Designing a nanobody against a DUF559 protein

The target is a DUF559 domain-containing protein from a marine sediment metagenome, possibly one domain of a longer chain. The binder is a 119-residue nanobody.

Target: MRDREETVTILTDAHLAVIRELERHGLGLMEEVEFPPYRADIYLPAYHALVEVDGAQHSAKADRKRDRELNAEYSLYVFHIAADDAKTPAKWLESLSAFLDYVQPTKDERWADCEMRTPWL

Starting binder: QVQLQESGGGLVQAGGSLRLSCAASGTTVSKNPMGWYRQAPGKQREWVAGIYRSGKTVYADFVKGRFTISRDNAKNTVFLQMNSLKPEDTAVYYCNRLGPGGSSGNRPWGKGTQVTVSS

Computed backbone of the complex, before any changes:
């Protein structure tokens, strides 16, 4: 109970810290967006890309499989932030900026593919 | 425009089976991750099963091997075989492309098909 409640609080704080920083930089976002069978932490509509805040229990193998499926089925790219790094933007902002620059050139094409399957975005 | 027409629902006793069908037009089922959702009275619509463009199938945890999603690409139709039905499976079932949940006004939904499982 105490360990589970403390873990939920830490992850919630990490999510909030990332969300506040993204909003401070003017990035529109949606939270807890379902891409079955997955539920994404943060979706950036302007980039058709995801930002995931990862707890300590994530595995690189599981992340690669999930990311490949999200890309193959939904044309998404995924940026990962460790929950422990969330409150220290200096650890991830430059990498996120480089990631967004990388995904930007294909966003319209990938958005159009997803729009045919999710026109409300 | 995308149109989705669900059928095959009905009243069935617990432990029984039903096969749902979804005829799609204005979209190609083989070019989209497709799936089934359900909505019970007073509850939010929830994802049940999906079939990827590759043909790989994925299921919500509560399915526990009881349902099987499939498709017929020539007929542009998606199916849900539901076995070992339980009263908690009672809901209106909808098909759609898989994707982010949104307001009901943002994605074309069909009328759905009612599944009622009696004890």
């Amino acid at each position: 109970m105490r360990d589970r409640e403390e873990t939920v609080t830490i992850l919630t704080d990490a999510h909030l810290a990332v969300i506040r920083e993204l909003e401070r930089h003017g990035l529109g976002l949606m939270e807890e967006v379902e891409f079955p069978p997955y539920r994404a932490d943060i979706y950036l509509p302007a980039y058709h890309a995801l930002v995931e805040v990862d707890g300590a229990q994530h595995s690189a193998k599981a992340d690669r499989k999930r990311d490949r499926e999200l890309n193959a089925e939904y044309s998404l790219y995924v940026f990962h932030i460790a929950a422990d790094d969330a409150k220290t933007p200096a650890k991830w902002l430059e990498s996120l900026s480089a990631f967004l620059d990388y995904v930007q050139p294909t966003k319209d094409e990938r958005w159009a593919d997803c729009e045919m399957r999710t026109p409300w975005l | 425009q995308v149109q989705l027409q669900e059928s095959g629902g009905g009243l069935v006793q617990a432990g029984g089976s039903l096969r749902l069908s979804c005829a799609a037009s204005g979209t190609t089922v083989s070019k989209n991750p497709m799936g089934w959702y359900r909505q019970a009275p007073g509850k939010q619509r929830e994802w049940v099963a999906g079939i990827y463009r590759s043909g790989k199938t994925v299921y919500a945890d509560f399915v526990k091997g009881r349902f099987t999603i499939s498709r017929d690409n020539a007929k542009n139709t998606v199916f849900l075989q539901m076995n070992s039905l339980k009263p908690e499976d009672t809901a209106v079932y909808y098909c759609n492309r898989l994707g982010p949940g949104g307001s009901s006004g943002n994605r074309p939904w069909g009328k759905g098909t009612q599944v009622t499982v009696s004890s």

The site on the target includes a strand carrying V33 and F35, the adjoining P36 and P37, a helix bearing E69 and E73 followed by Y74, and a loop around D113. Numbering is sequential along each chain, without an antibody scheme. All structures and binding effects here come from computation, not experiment. Each mutant is built on the reference, the best design so far, and compared with it. Changes are always in the binder.

1. The mutant carries N32W, P33V, S54Y and R97N. Binder P33 rests on target Y74, R97 hydrogen-bonds to the target's C114 backbone and lies against its M116, and N32 and S54 only graze the target. The set is predicted to impair binding severely. No reliable pose emerges; one possibility is that asparagine cannot match arginine's reach.

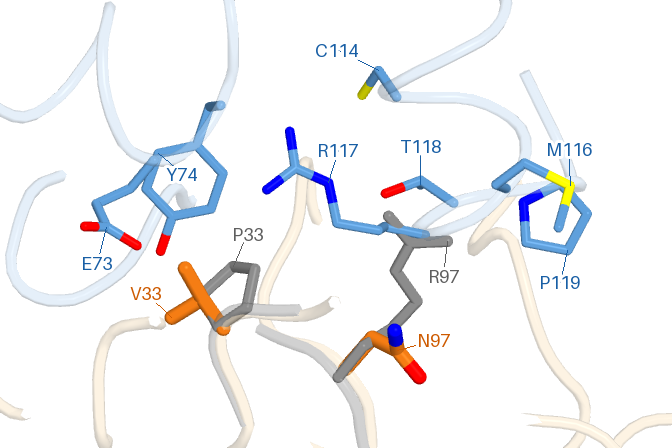
R97N and P33V overlaid on the reference pose near target Y74, C114 and M116, with old side chains gray, new ones orange and target residues blue. These views use one predicted model apiece and draw its polar contacts as dashes; only those that persist from model to model count as bonds in the text.

2. L98F and P100L alter CDR3, where L98 sits against target P36 and Y74, and P100 against target V33, F35 and W120. A large loss of binding is predicted. The binder cannot be placed with confidence, perhaps because these hydrophobic contacts depend on shape as well as greasiness.

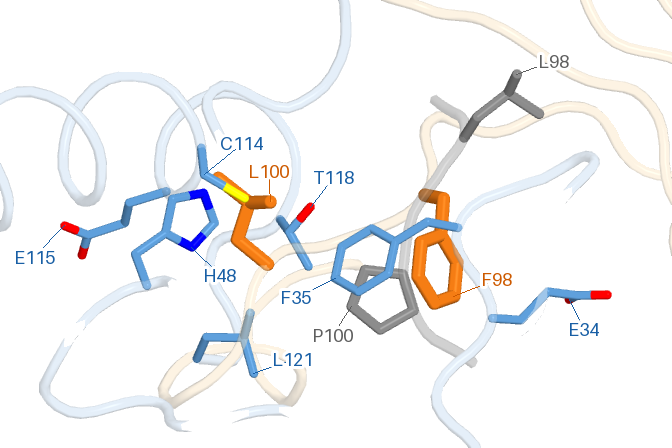
P100L and L98F overlaid on the reference pose near target E34 and F35.

3. G101F replaces a glycine that brushes target E34, and R107Q an arginine with no lasting contact. Together they are predicted to impair binding greatly. The pose is uncertain, and the sparse original contacts do not explain the loss.

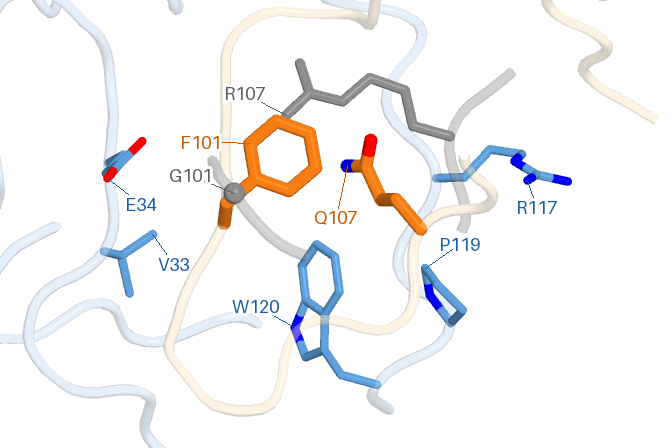
R107Q and G101F with target V33, E34 and W120.

4. N32Y, P100I and R107F come together. Binder N32 skims target M116, P100 covers the target's V33 and F35, and R107 has no steady partner. Predicted binding is impaired. No dependable pose results; losing proline's ring may loosen CDR3, though the other changes could contribute.

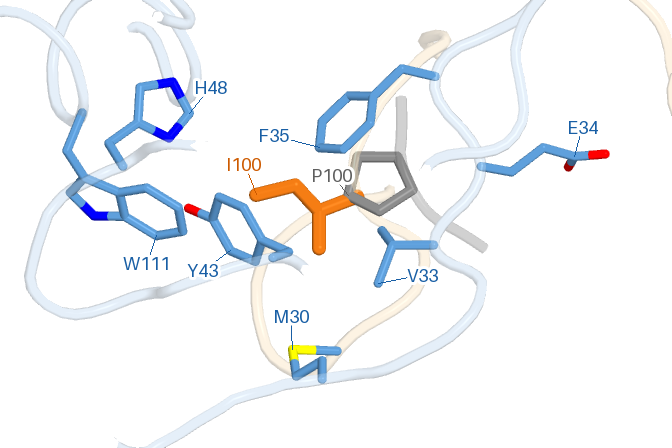
P100I with target V33, F35 and Y43.

5. The changes are Y52W, L98H and R107P. Binder Y52 lies against target P37, E69 and E73, hydrogen-bonding to E69; L98 touches target P36 and Y74, while R107 is free. The combination is predicted to impair binding. Its placement is unresolved, and polar histidine may suit the proline and tyrosine rings less well than leucine does.

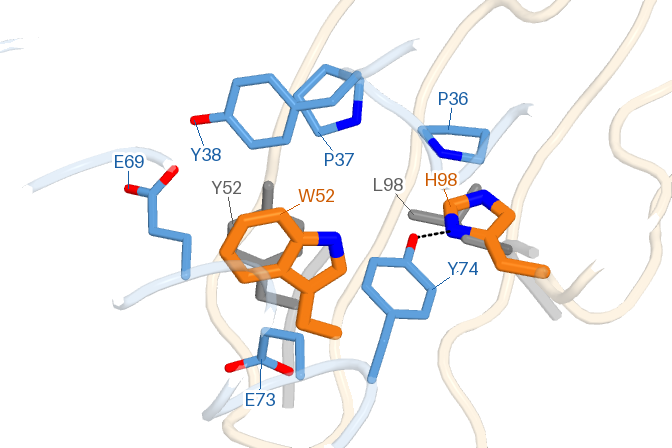
Y52W and L98H with target P36, P37, E69 and Y74.

6. R53K and V58F both fall in CDR2. Binder R53 hydrogen-bonds to target A72 and E73 and forms a salt bridge with target D113, while V58 touches target P37. The pair is predicted to improve binding and becomes the reference. K53 keeps the hydrogen bonds but loses the salt bridge, F58 covers both target prolines, and binder R97 gains a bond to the target's E115 backbone. The broader packing may outweigh the lost charge pair.

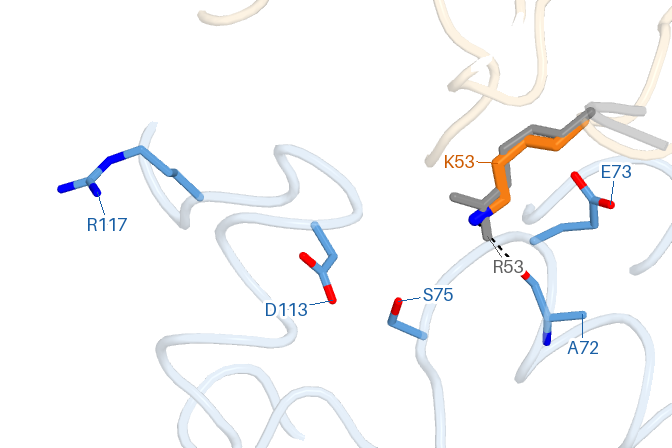
R53K with target A72, E73 and D113.

7. Next come S54W, F58L and G99F. The backbone of binder S54 bonds to target E73, F58 spans target P36 and P37, and G99 grazes target E34, P36 and Y74. The prediction is sharply impaired binding. No trustworthy pose is found, possibly because large rings crowd places held by small residues.

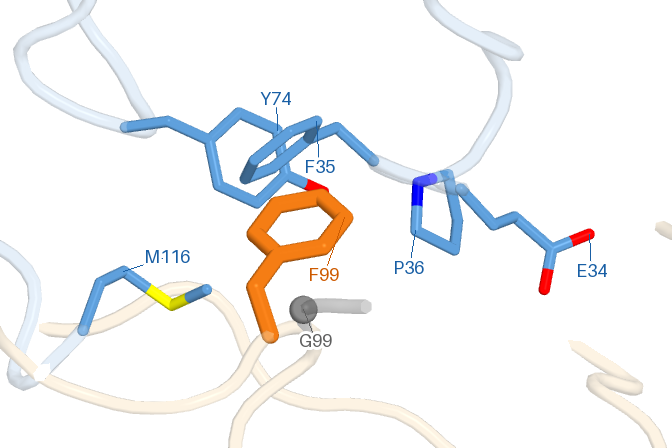
G99F overlaid on the reference pose near target E34, P36 and Y74.

8. This mutant combines Y52D, R97K, L98I and P100L. Binder Y52 bonds to target E69, R97 bonds to the target's C114 and E115 backbone, and L98 and P100 supply hydrophobic packing. These changes are predicted to impair binding heavily. The pose is undetermined, but aspartate near the target's E69 and E73 would plausibly be repelled.

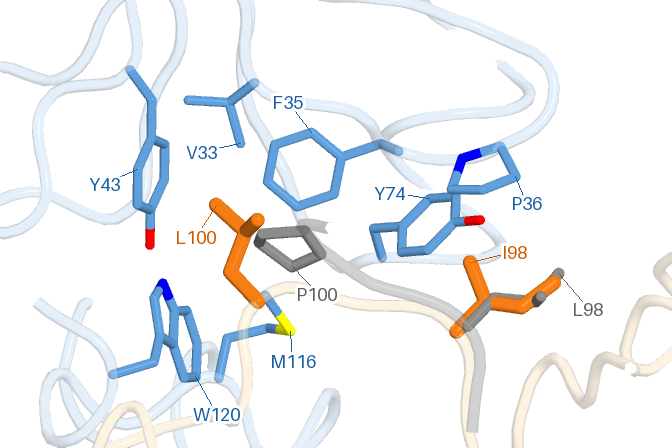
P100L and L98I overlaid on the reference pose near target F35, P36 and Y74.

9. F58L, G101I and N106I replace, respectively, the ring on target P36 and P37, a glycine skimming target E34, and an asparagine bonded to the target's P119 backbone. Binding is predicted to suffer greatly. The binder shifts: L58 hardly reaches the prolines, I101 finds no steady partner, and I106 meets target T118. Binder Y52 also loses its packing on target P37 and its bond to target E69, so a weaker CDR2 grip may be responsible.

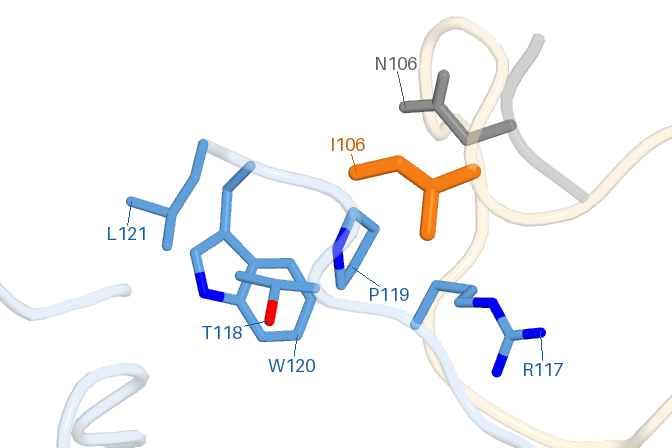
N106I with target T118, P119 and W120.

10. Y52L removes the tyrosine touching target P37, E69 and E73, and R107N changes a residue with no stable contact. The two are predicted to impair binding substantially. There is no convincing pose; leucine cannot make tyrosine's hydrogen bond, which may matter in this setting.

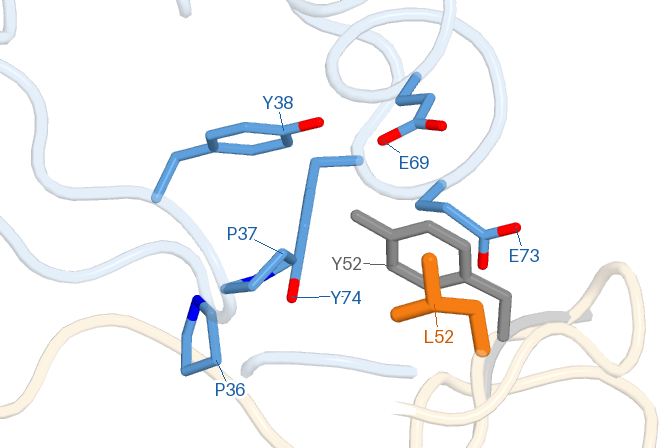
Y52L with target P37, E69 and E73.

11. Y52F, S54R, F58Q and G101E are combined. Binder Y52 and S54 bond to the target's acidic helix, F58 covers its prolines, and G101 brushes its E34. Here the prediction is far weaker binding. With no settled pose, the loss of tyrosine's hydroxyl and of nonpolar cover at binder position 58 are only candidate causes.

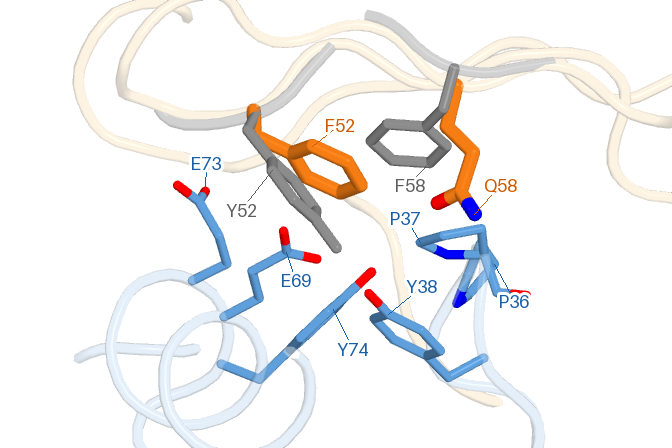
Y52F and F58Q overlaid on the reference pose near target P36, P37 and E69.

12. P33E, G99K and G101R introduce charges. Binder P33 sits on target Y74, and both glycines lightly touch target E34. The trio is predicted to impair binding markedly. No clear pose appears, perhaps because charged groups are costly to bury beside the target's rings.

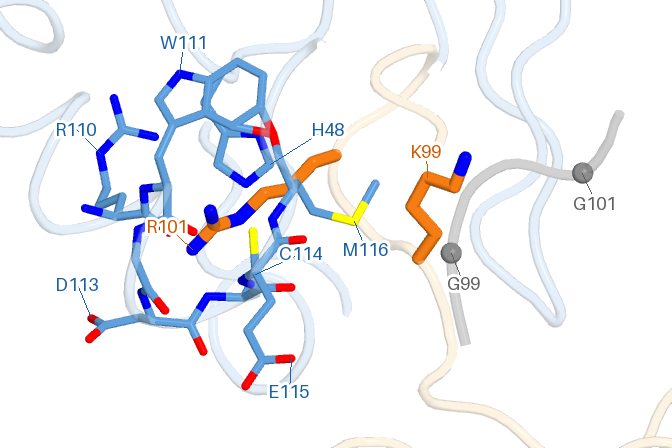
G101R and G99K overlaid on the reference pose near target D113 and E115.

13. P33R and F58D replace the binder residues resting on target Y74 and on target P36 and P37. Predicted binding drops steeply. The placement is again unreliable, consistent with these ring surfaces preferring nonpolar partners.

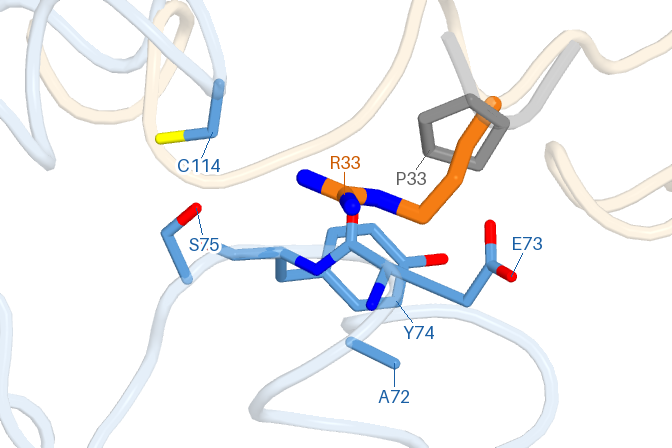
P33R overlaid on the reference pose near target E73 and Y74.

14. The mutant has Y52L, F58V and R107N. Binder Y52 contacts target P37, E69 and E73, F58 covers both target prolines, and R107 has no steady contact. This set is predicted to improve binding and is carried forward. In a shifted pose, L52 lies against target E73 and Y74, V58 touches target P37, and N107 stays free. Binder P33 gains target W111, K53 trades its bond to target A72 for one to S75, and S54 adds a bond to target E73. Binder K56 also leaves the like-charged target K65. Only position 58 differs from mutant 10, so valine makes the difference in this background, perhaps by leaving room for the shift.

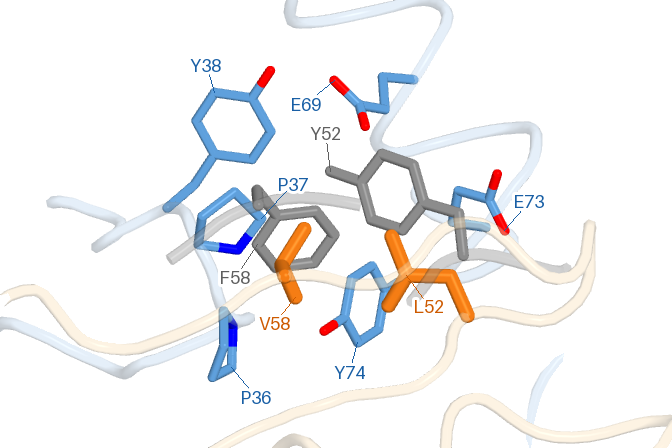
Y52L and F58V with target P37, E73 and Y74.

15. The changes are T27Y, G101Q, G102P and N106W. Of the old residues, only G102 touches the target consistently, and lightly, at sites including W111 and D113. The four are predicted to improve binding, giving a new reference. The pose moves again: P102 and W106 press against target D113, Y27 grazes the same loop, and Q101 has no steady partner. Binder G26 and T28 gain hydrogen bonds to target E115. A fuller grip on this loop probably helps, though no single change can be credited.

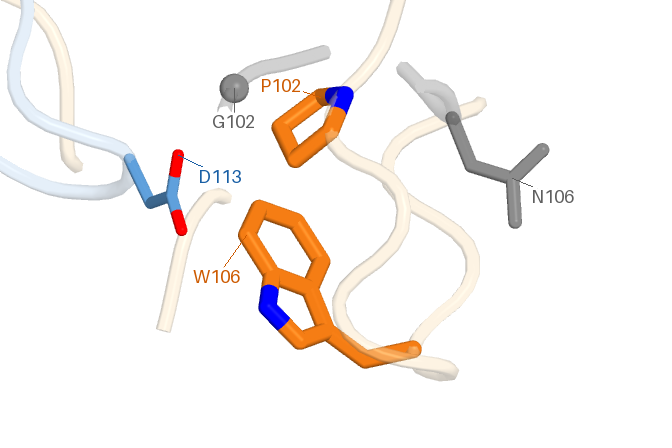
G102P and N106W beside target D113, with the old binder overlaid on the new pose.

16. P33I, L98R and P102S replace residues that meet target Y74 and W111, target P36 and Y74, and target D113, respectively. The mutant is predicted to impair binding severely. It yields no credible pose; burying arginine among rings and losing two rigid prolines are both plausible costs.

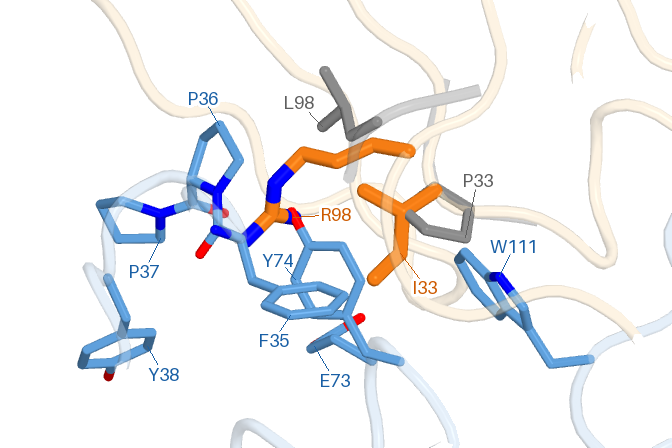
L98R and P33I overlaid on the reference pose near target P36, Y74 and W111.

The best design is mutant 15, carrying T27Y, Y52L, R53K, G101Q, G102P, N106W and R107N, with position 58 back to valine. It has a confidently modelled interface and is predicted to bind far better than the start.

Final binder: QVQLQESGGGLVQAGGSLRLSCAASGYTVSKNPMGWYRQAPGKQREWVAGILKSGKTVYADFVKGRFTISRDNAKNTVFLQMNSLKPEDTAVYYCNRLGPQPSSGWNPWGKGTQVTVSS

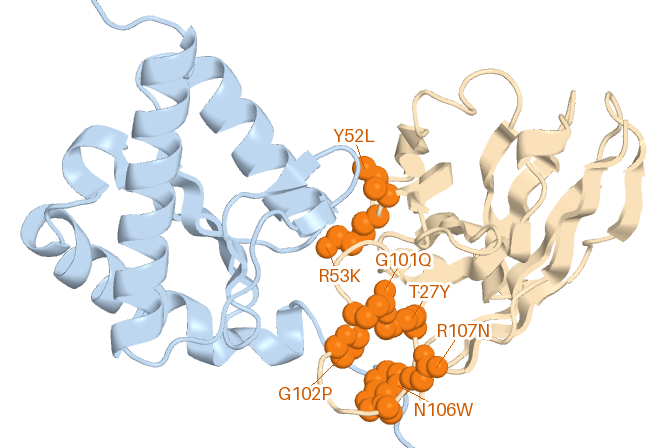
The final complex, with the target pale blue, the binder pale orange and side chains that differ from the start as orange spheres.

The predictions favor compact nonpolar side chains against the target's hydrophobic surface: binder P33 on target Y74 and W111, L98 on target P36 and Y74, and P100 on target M30, V33, F35 and Y43. Binder W47 and V58 cover the target's two prolines. Positions 52 and 58 are best chosen together, since leucine at 52 is favored with valine at 58 but not with phenylalanine.

Around this core, the favored design offers polar partners. Binder K56 pairs with target E69, K53 and S54 bond to target E73, and G26, T28 and N32 bond to target E115. R97 reaches the target's W111 and A112, while the rings of P102 and W106 lie against its D113.

The predictions disfavor every mutant that replaces binder P33, R97, L98 or P100, enlarges S54 or G99, or puts a polar residue at 58. All those changes came with others, so they are cautions rather than separately established rules.